Nanobody design against a chemoreceptor zinc-binding domain-containing protein

The target was the chemoreceptor zinc-binding domain-containing protein of Candidatus Symbiobacter mobilis, or possibly one domain of it.

Target sequence: MRNCFPIALLSYRFLVMSANDFTHPIDKAQRVQAAIESHFAWFDRIKQTITSGTSEFTPAEVAVTETCDLGHWLQESFRSYCPDPAVMAAIERVHHEFHLRASAALDIALRGDNSTACRAIALGSELSNLSGKLVVLLRSM

Starting nanobody, numbered sequentially along the chain: QVQLQESGGGLVQAGGSLRLSCAVSGITVSSALMYWYRQAPGKQRELVAIITKFGRTFYADSAKGRFTISRDNTKNTVYLQMDNLKPEDTAVYYCNAREGEDRYWGQGTQVTVSS

Folding the sequences together gives this model.
């Protein structure tokens, strides 16, 4: 009777270890959601810069895609989550263009051209359109 | 708790070289974005170089081909090798770390390039 647990206990420990050792579908969904949220945060950061005239970011660093978590993920392990190379290439292209437009909008806001900066982040702007494309692509993986 | 300490600045003749160091405590340099900035008198602070968590490097146009950012994870230290220095490189050089939403600055080290 007391020996009924050894195999079940080993099976439980193996299942727990396996979940910790490998990429999991929940991990993909969480990373995708985090990437979407972090890119929408740029609209709020640029709005804050319009209001305050300052930012903790420089346009030069914003233009470097590898300084954001999605950009880091794209360089590291993204291919294992997105096996279709055409979808990955589209994500890379849209993500790069997003960062160029966000960098430009931040620069305009830092220069004090608030009406142009507001236009650059408004609905219908290229930045807004790129954010929508990025969401669709990331969710299609 | 997080501290960044720059060193290696000084006076050097044009065409010379310097290696700046940024000793980091309180965070791990391989888990942060590491930056070098510089600020000349009367000018705005400008980005010089980035090393990402993955180790990819990026440089401002003024630094490309002459400056090299690197890190030593065992010493928790970031470096800026500056070669072929010019008088216009004269500035205070700052190390900066970004970890998530947090950003940390060092006190800076003076680099002076004589003509």

All structures and binding changes described here are computational predictions, not experimental observations.

1. The first round applied K53D+F54Y to CDR2 of the starting nanobody, which served as the template. Lys53 had only grazed the target's Asp69 and His72, while Phe54 lay against His72, Gln75 and Glu76 on a target helix. The pair was predicted to be strongly deleterious and was dropped. The model could not place the variant reliably, but an aspartate at 53 may have been repelled by the target's Asp69.

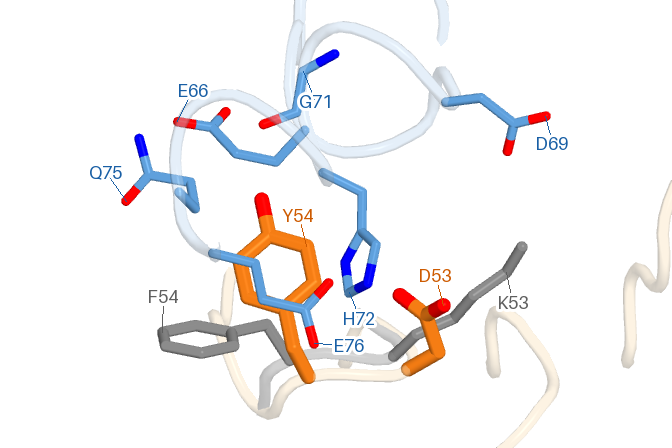
K53D+F54Y laid onto the template's pose near target Asp69, His72, Gln75 and Glu76, with old side chains gray, new ones orange and target residues blue. Throughout, dashed lines are the polar contacts of just the one model drawn; the text follows the consensus of the predictions, so the two can differ.

2. In Y35F+F54W+F58V, three aromatic residues were replaced. Tyr35 in CDR1 had rested on the target's Glu61, Phe54 on its His72, Gln75 and Glu76, and Phe58 in CDR2 on its Val64 and Glu66. The combination was predicted to be roughly neutral, and the template stayed as it was. Phe35 and Val58 kept their predecessors' partners, Trp54 lay against target Asp69 and His72, and the binder's Ile50 lost touch with Glu61. A ring at 58 therefore seemed dispensable, although gains and losses could have cancelled.

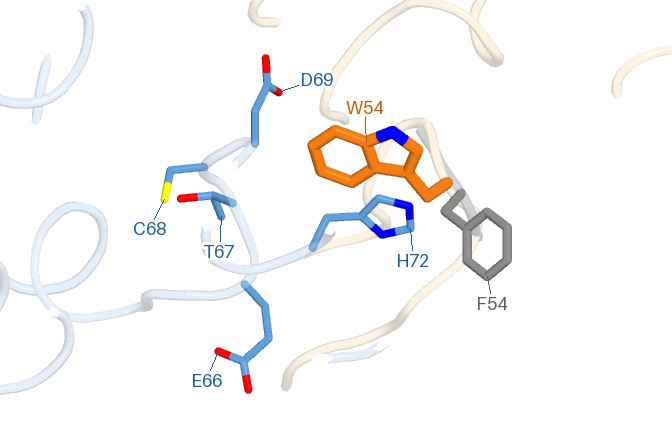
F54W near target Asp69 and His72, with the old binder laid onto the new pose.

3. This round combined Y35N+F54H+R56N. Tyr35 had contacted target Glu61, Phe54 had covered the helix around His72, and Arg56 in CDR2 had lain along target Glu66 and formed a salt bridge with it. By the model, the variant was far less likely to bind, and it was discarded. No dependable complex emerged. Putting smaller polar residues at three contact positions at once may have removed too much packing.

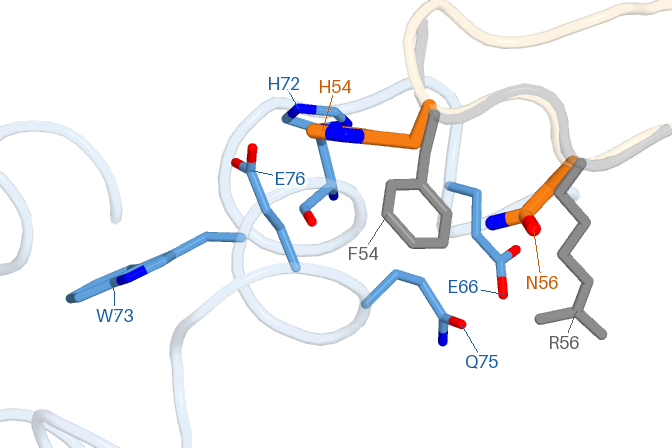
F54H and R56N laid onto the template's pose, with target Glu66, His72, Gln75 and Glu76.

4. K53T+F58W changed Lys53, at the fringe of the target's Asp69 and His72, and Phe58, which sat on its Val64 and Glu66. The changes were predicted to weaken binding greatly and were not kept. With no reliable bound structure, the cause was uncertain. Tryptophan may have been too bulky at 58, and threonine removed a positive charge near an acidic target residue.

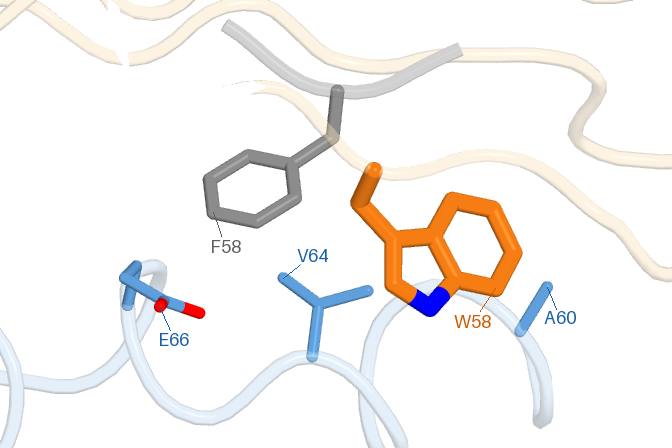
F58W with target Ala60, Val64 and Glu66.

5. I50V+E101S shortened two side chains. Ile50 in CDR2 had touched the target's Glu61, Val64 and Thr67, whereas Glu101 in CDR3 had scarcely reached its Glu56. A strongly deleterious effect was predicted, so the template was retained. The variant had no well-defined binding position. Valine might have left a gap in the interface, but the contacts did not readily explain so large an effect.

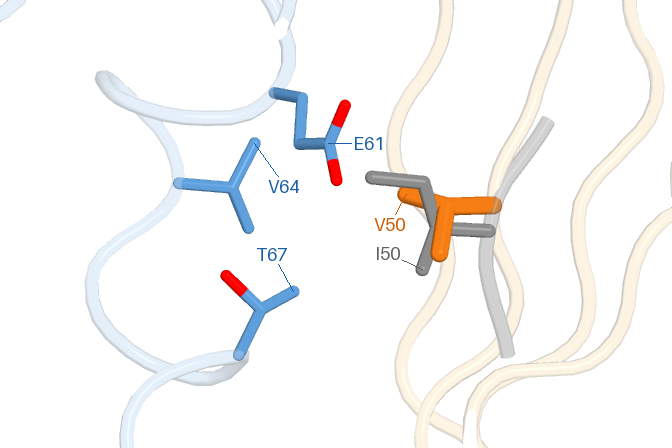
I50V with target Glu61, Val64 and Thr67.

6. The next pair was F54I+R98L. Phe54 had leaned on target His72, Gln75 and Glu76. Arg98 in CDR3 had packed against the target's Phe57, formed a salt bridge with its Glu61 and donated a hydrogen bond to the backbone of its Thr67. The model made this variant much less likely to bind, and it was set aside. It could not be placed with confidence. Leucine can make neither of the arginine's polar interactions, which was a plausible cause, though F54I may have contributed.

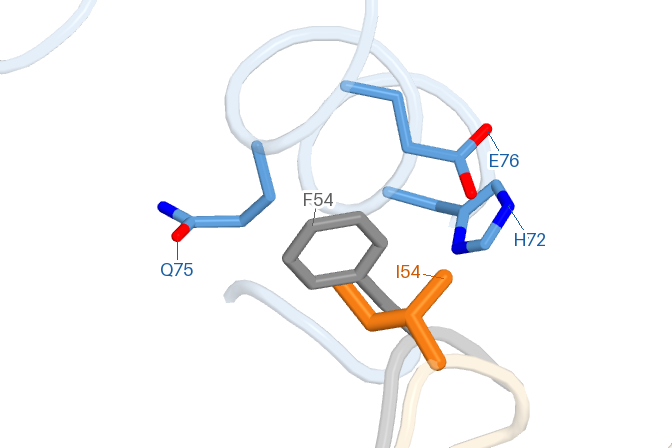
F54I with target His72, Gln75 and Glu76.

7. R56T+F58W altered two residues facing the target's Glu66: Arg56, its salt-bridge partner, and Phe58, which also touched target Val64. Binding was predicted to weaken sharply, and neither change was carried forward. No trustworthy complex was obtained. As in round 4, tryptophan may have crowded position 58, while threonine at 56 was perhaps too short to engage Glu66.

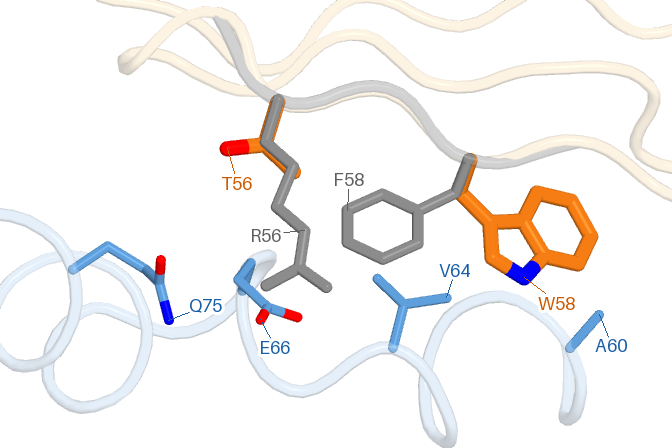
R56T+F58W laid onto the template's pose, with target Ala60, Val64, Glu66 and Gln75.

8. K53T+R56Q exchanged two basic residues for neutral ones. Lys53 had brushed target Asp69 and His72, and Arg56 had paired with target Glu66. The pair was predicted to be highly deleterious, leaving the template unchanged. The model found no convincing arrangement of the two proteins. Removing both charges may have left CDR2 poorly matched to this acidic surface, although the share of each change was unknown.

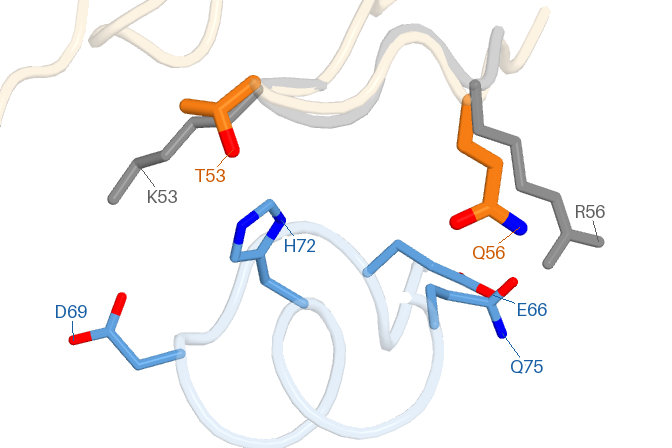
K53T+R56Q laid onto the template's pose, with target Glu66, Asp69, His72 and Gln75.

9. T52M+R98L replaced Thr52, a CDR2 residue in marginal contact with target Glu66, and Arg98, which engaged the target's Phe57, Glu61 and Thr67 backbone. The variant was far less likely to bind, by the model, and was dropped. Its position on the target was unresolved. Because round 6 also contained R98L, loss of the arginine's polar contacts was a reasonable suspect, but that change was never tested alone.

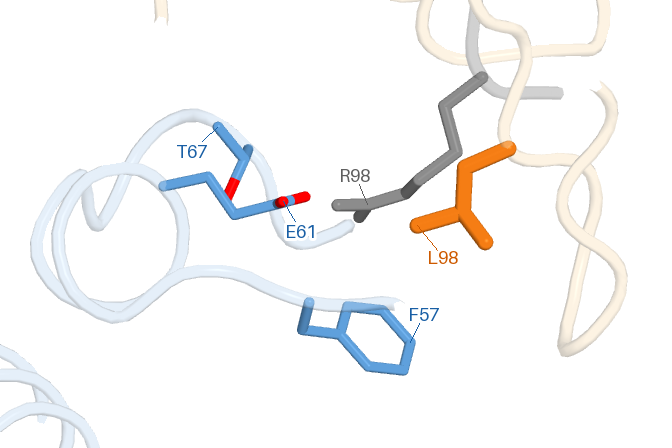
R98L with target Phe57, Glu61 and Thr67.

10. T52V+K53R made two conservative changes in CDR2. Thr52 had only just reached the target's Glu66, and Lys53 its Asp69 and His72. The pair was predicted to be beneficial and became the template. Val52 now packed against Glu66, while Arg53 formed a salt bridge with Asp69 and rested on His72. Valine has a methyl in place of threonine's hydroxyl, which probably suited the nonpolar stem of the glutamate. Arginine's longer reach and flat, charged end may have let it meet the aspartate and the histidine ring together.

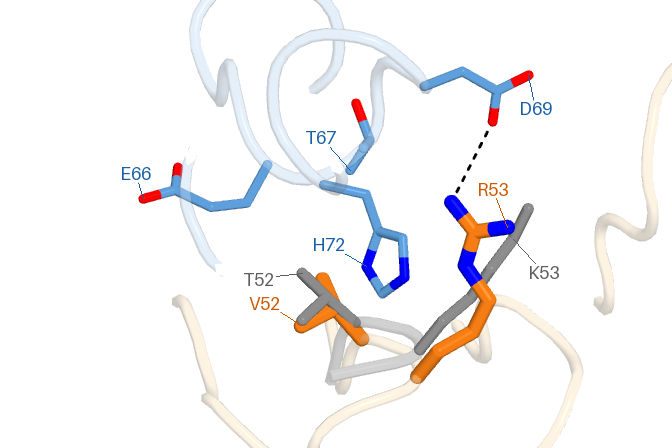
T52V+K53R with target Glu66, Thr67, Asp69 and His72.

11. R53K+F58K put lysine at two positions. Arg53 had been paired with target Asp69 and lay on His72, and Phe58 had covered target Val64 and Glu66. The changes were predicted to weaken binding greatly, so the round 10 template stood. Lys53 touched His72 but made no salt bridge, and Lys58 kept only the Val64 contact. Both losses probably mattered. Placing a positive charge near Glu66 was not enough to create an ion pair in the model.

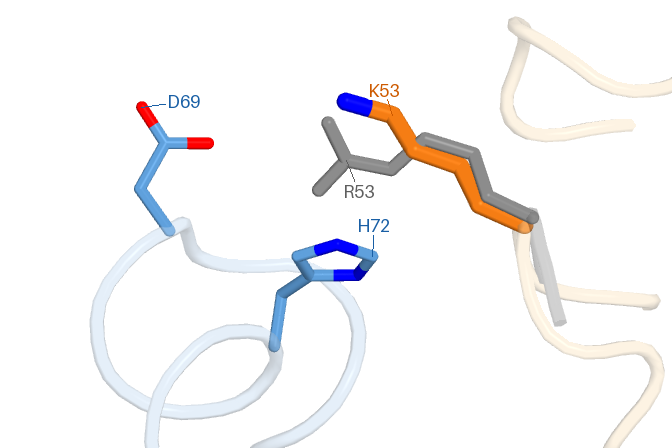
R53K with target Asp69 and His72.

12. This round introduced F54L+F58H+E99L. In the template, Phe54 touched the target's His72 and Gln75, Phe58 touched its Val64 and Glu66, and Glu99 in CDR3 had no consistent partner. By the model, the variant was more likely to bind, and all three changes were carried forward. Leu54 reached target Glu76 as well as His72 and Gln75. His58 stayed on Val64 and hydrogen-bonded to Glu66, against which the binder's Arg56 also gained packing. Histidine plausibly suited this mixed site by offering both a compact ring and a hydrogen-bond donor. Leu99 made no steady contact, so any contribution was probably indirect, perhaps through removing a negative charge.

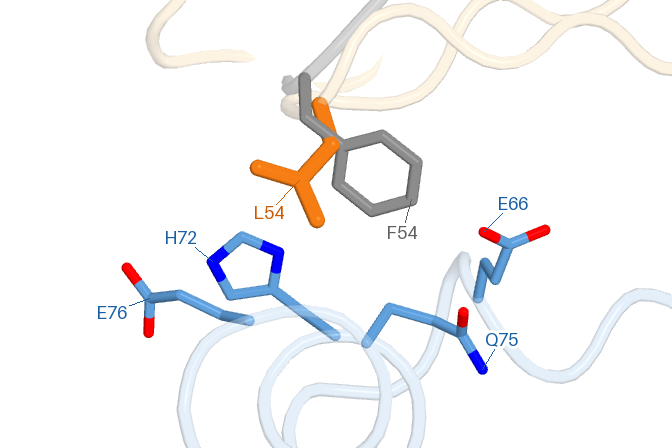
F54L with target Glu66, His72, Gln75 and Glu76.

13. L33S+Y35A+H58N installed three smaller residues. Leu33 in CDR1 had rested on target Thr67, and Tyr35 in this template both packed against and hydrogen-bonded to target Glu61. His58 had spanned the target's Val64 and Glu66. The set was predicted to be severely deleterious and was not adopted. No reliable binding position was found. Trimming both CDR1 side chains may have hollowed out the interface, and asparagine may have covered Val64 less well.

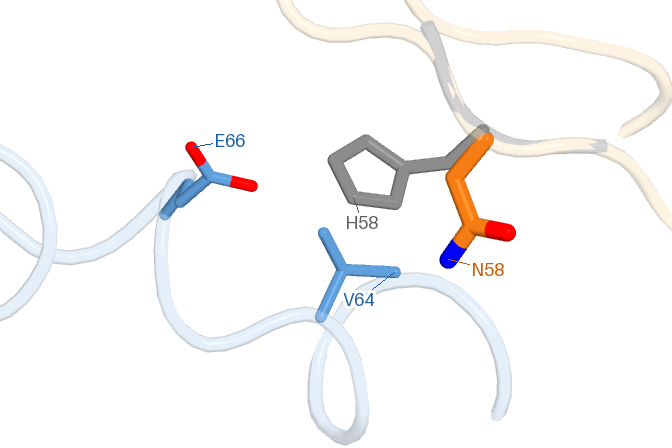
H58N laid onto the template's pose, with target Val64 and Glu66.

14. Y35M+R56H replaced Tyr35, with its packing and hydrogen bond to target Glu61, and Arg56. The arginine had lain along the target's Glu66, formed a salt bridge with it and hydrogen-bonded to its Gln75. The pair was predicted to strengthen binding and became the template. Met35 still packed against Glu61, although the binder's Ile50 no longer did, and His56 both touched and hydrogen-bonded to Glu66. Neither the tyrosine hydroxyl nor the salt bridge at 56 thus appeared essential here. The new side chains may have fitted more comfortably, but the contacts alone did not explain the gain.

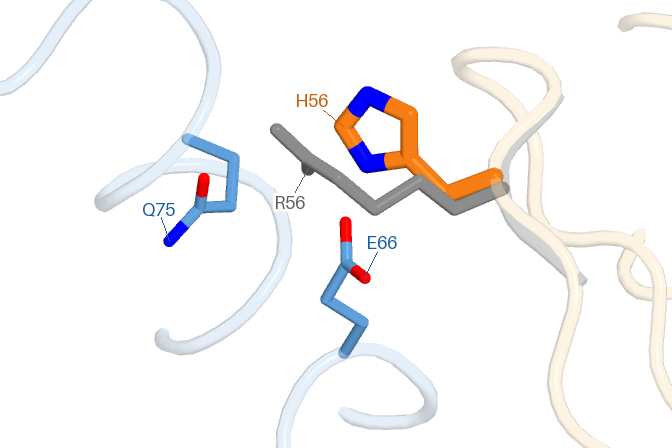
R56H with target Glu66 and Gln75.

15. L33S+V52Y changed two aliphatic residues, Leu33 against the target's Thr67 and Val52 against its Glu66. The model rated the variant much less likely to bind, and the round 14 template was kept. There was no dependable complex to inspect. Serine, also present in round 13, may have left Thr67 uncovered, and tyrosine may have been too large for position 52, as methionine may have been in round 9.

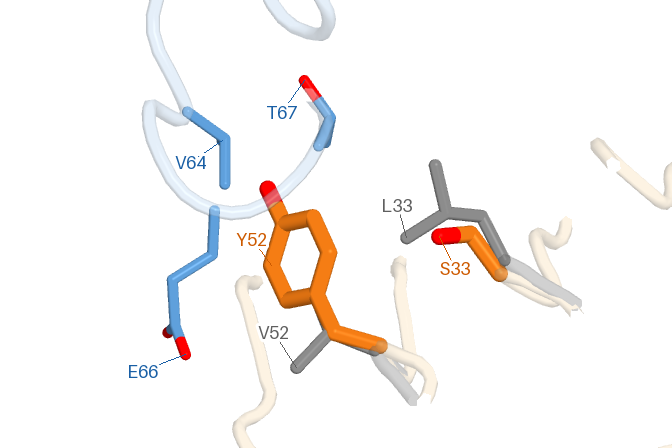
L33S+V52Y laid onto the template's pose, with target Val64, Glu66 and Thr67.

16. V52T+L54R+R103G involved CDR2 and CDR3. Val52 had contacted target Glu66, and Leu54 target His72, Gln75 and Glu76. Arg103 had hydrogen-bonded to the backbone of the target's Glu56 and formed a salt bridge with its Glu61. The changes were predicted to weaken binding greatly and were discarded. The variant could not be positioned with confidence. Glycine lacks the side chain for that salt bridge, which was one likely cost, and more polar residues at 52 and 54 may also have packed less well.

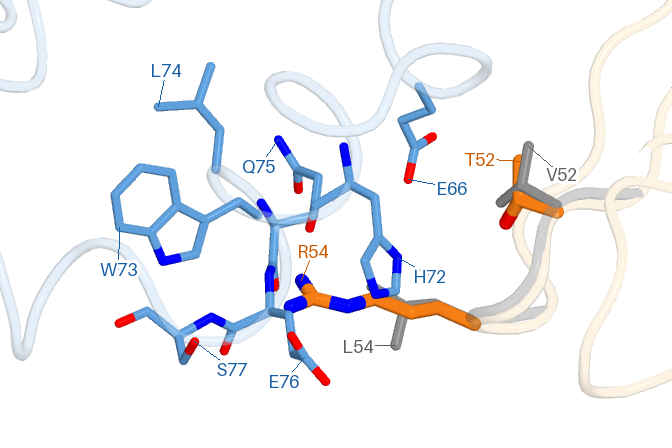
V52T and L54R laid onto the template's pose, with target Glu66, His72, Gln75 and Glu76.

The best design was the round 14 template, which carried Y35M+T52V+K53R+F54L+R56H+F58H+E99L. By the model, it was far more likely to bind than the starting nanobody, and its interface was predicted with confidence.

Final sequence: QVQLQESGGGLVQAGGSLRLSCAVSGITVSSALMMWYRQAPGKQRELVAIIVRLGHTHYADSAKGRFTISRDNTKNTVYLQMDNLKPEDTAVYYCNARLGEDRYWGQGTQVTVSS

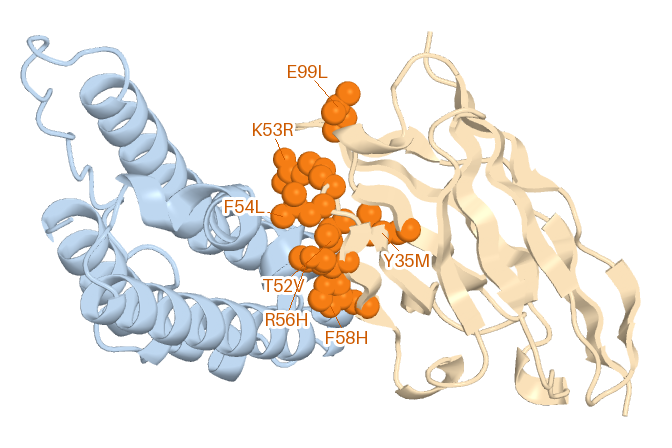
The whole final complex, with the target pale blue, the binder pale orange and the side chains that differ from the start as orange spheres.

The predictions favored a binder that met this acidic, largely helical surface with well-placed arginines and medium-sized packing residues. Target Glu61 received salt bridges from the binder's Arg98 and Arg103, a hydrogen bond from framework Tyr37, and packing from Met35 and framework Leu47. The two arginines also hydrogen-bonded to the target backbone, at Thr67 and Glu56 respectively. Nearby, the binder's aliphatic Leu33 and Ile50 covered target Thr67, with Ile50 also reaching Val64.

In the rest of CDR2, the model favored a small nonpolar valine at 52 and hydrogen-bonding histidines at 56 and 58, all around target Glu66. It preferred arginine at 53 to reach target Asp69, and leucine at 54 to lie across target His72, Gln75 and Glu76.

The predictions disfavored variants that removed Arg98 or Arg103, shortened Leu33 or Ile50, or put a small residue at 35. The same held for those with methionine or tyrosine at 52, aspartate or threonine at 53, asparagine, threonine or glutamine at 56, or tryptophan, lysine or asparagine at 58. Because every round combined changes, each of these single-position preferences remained an inference.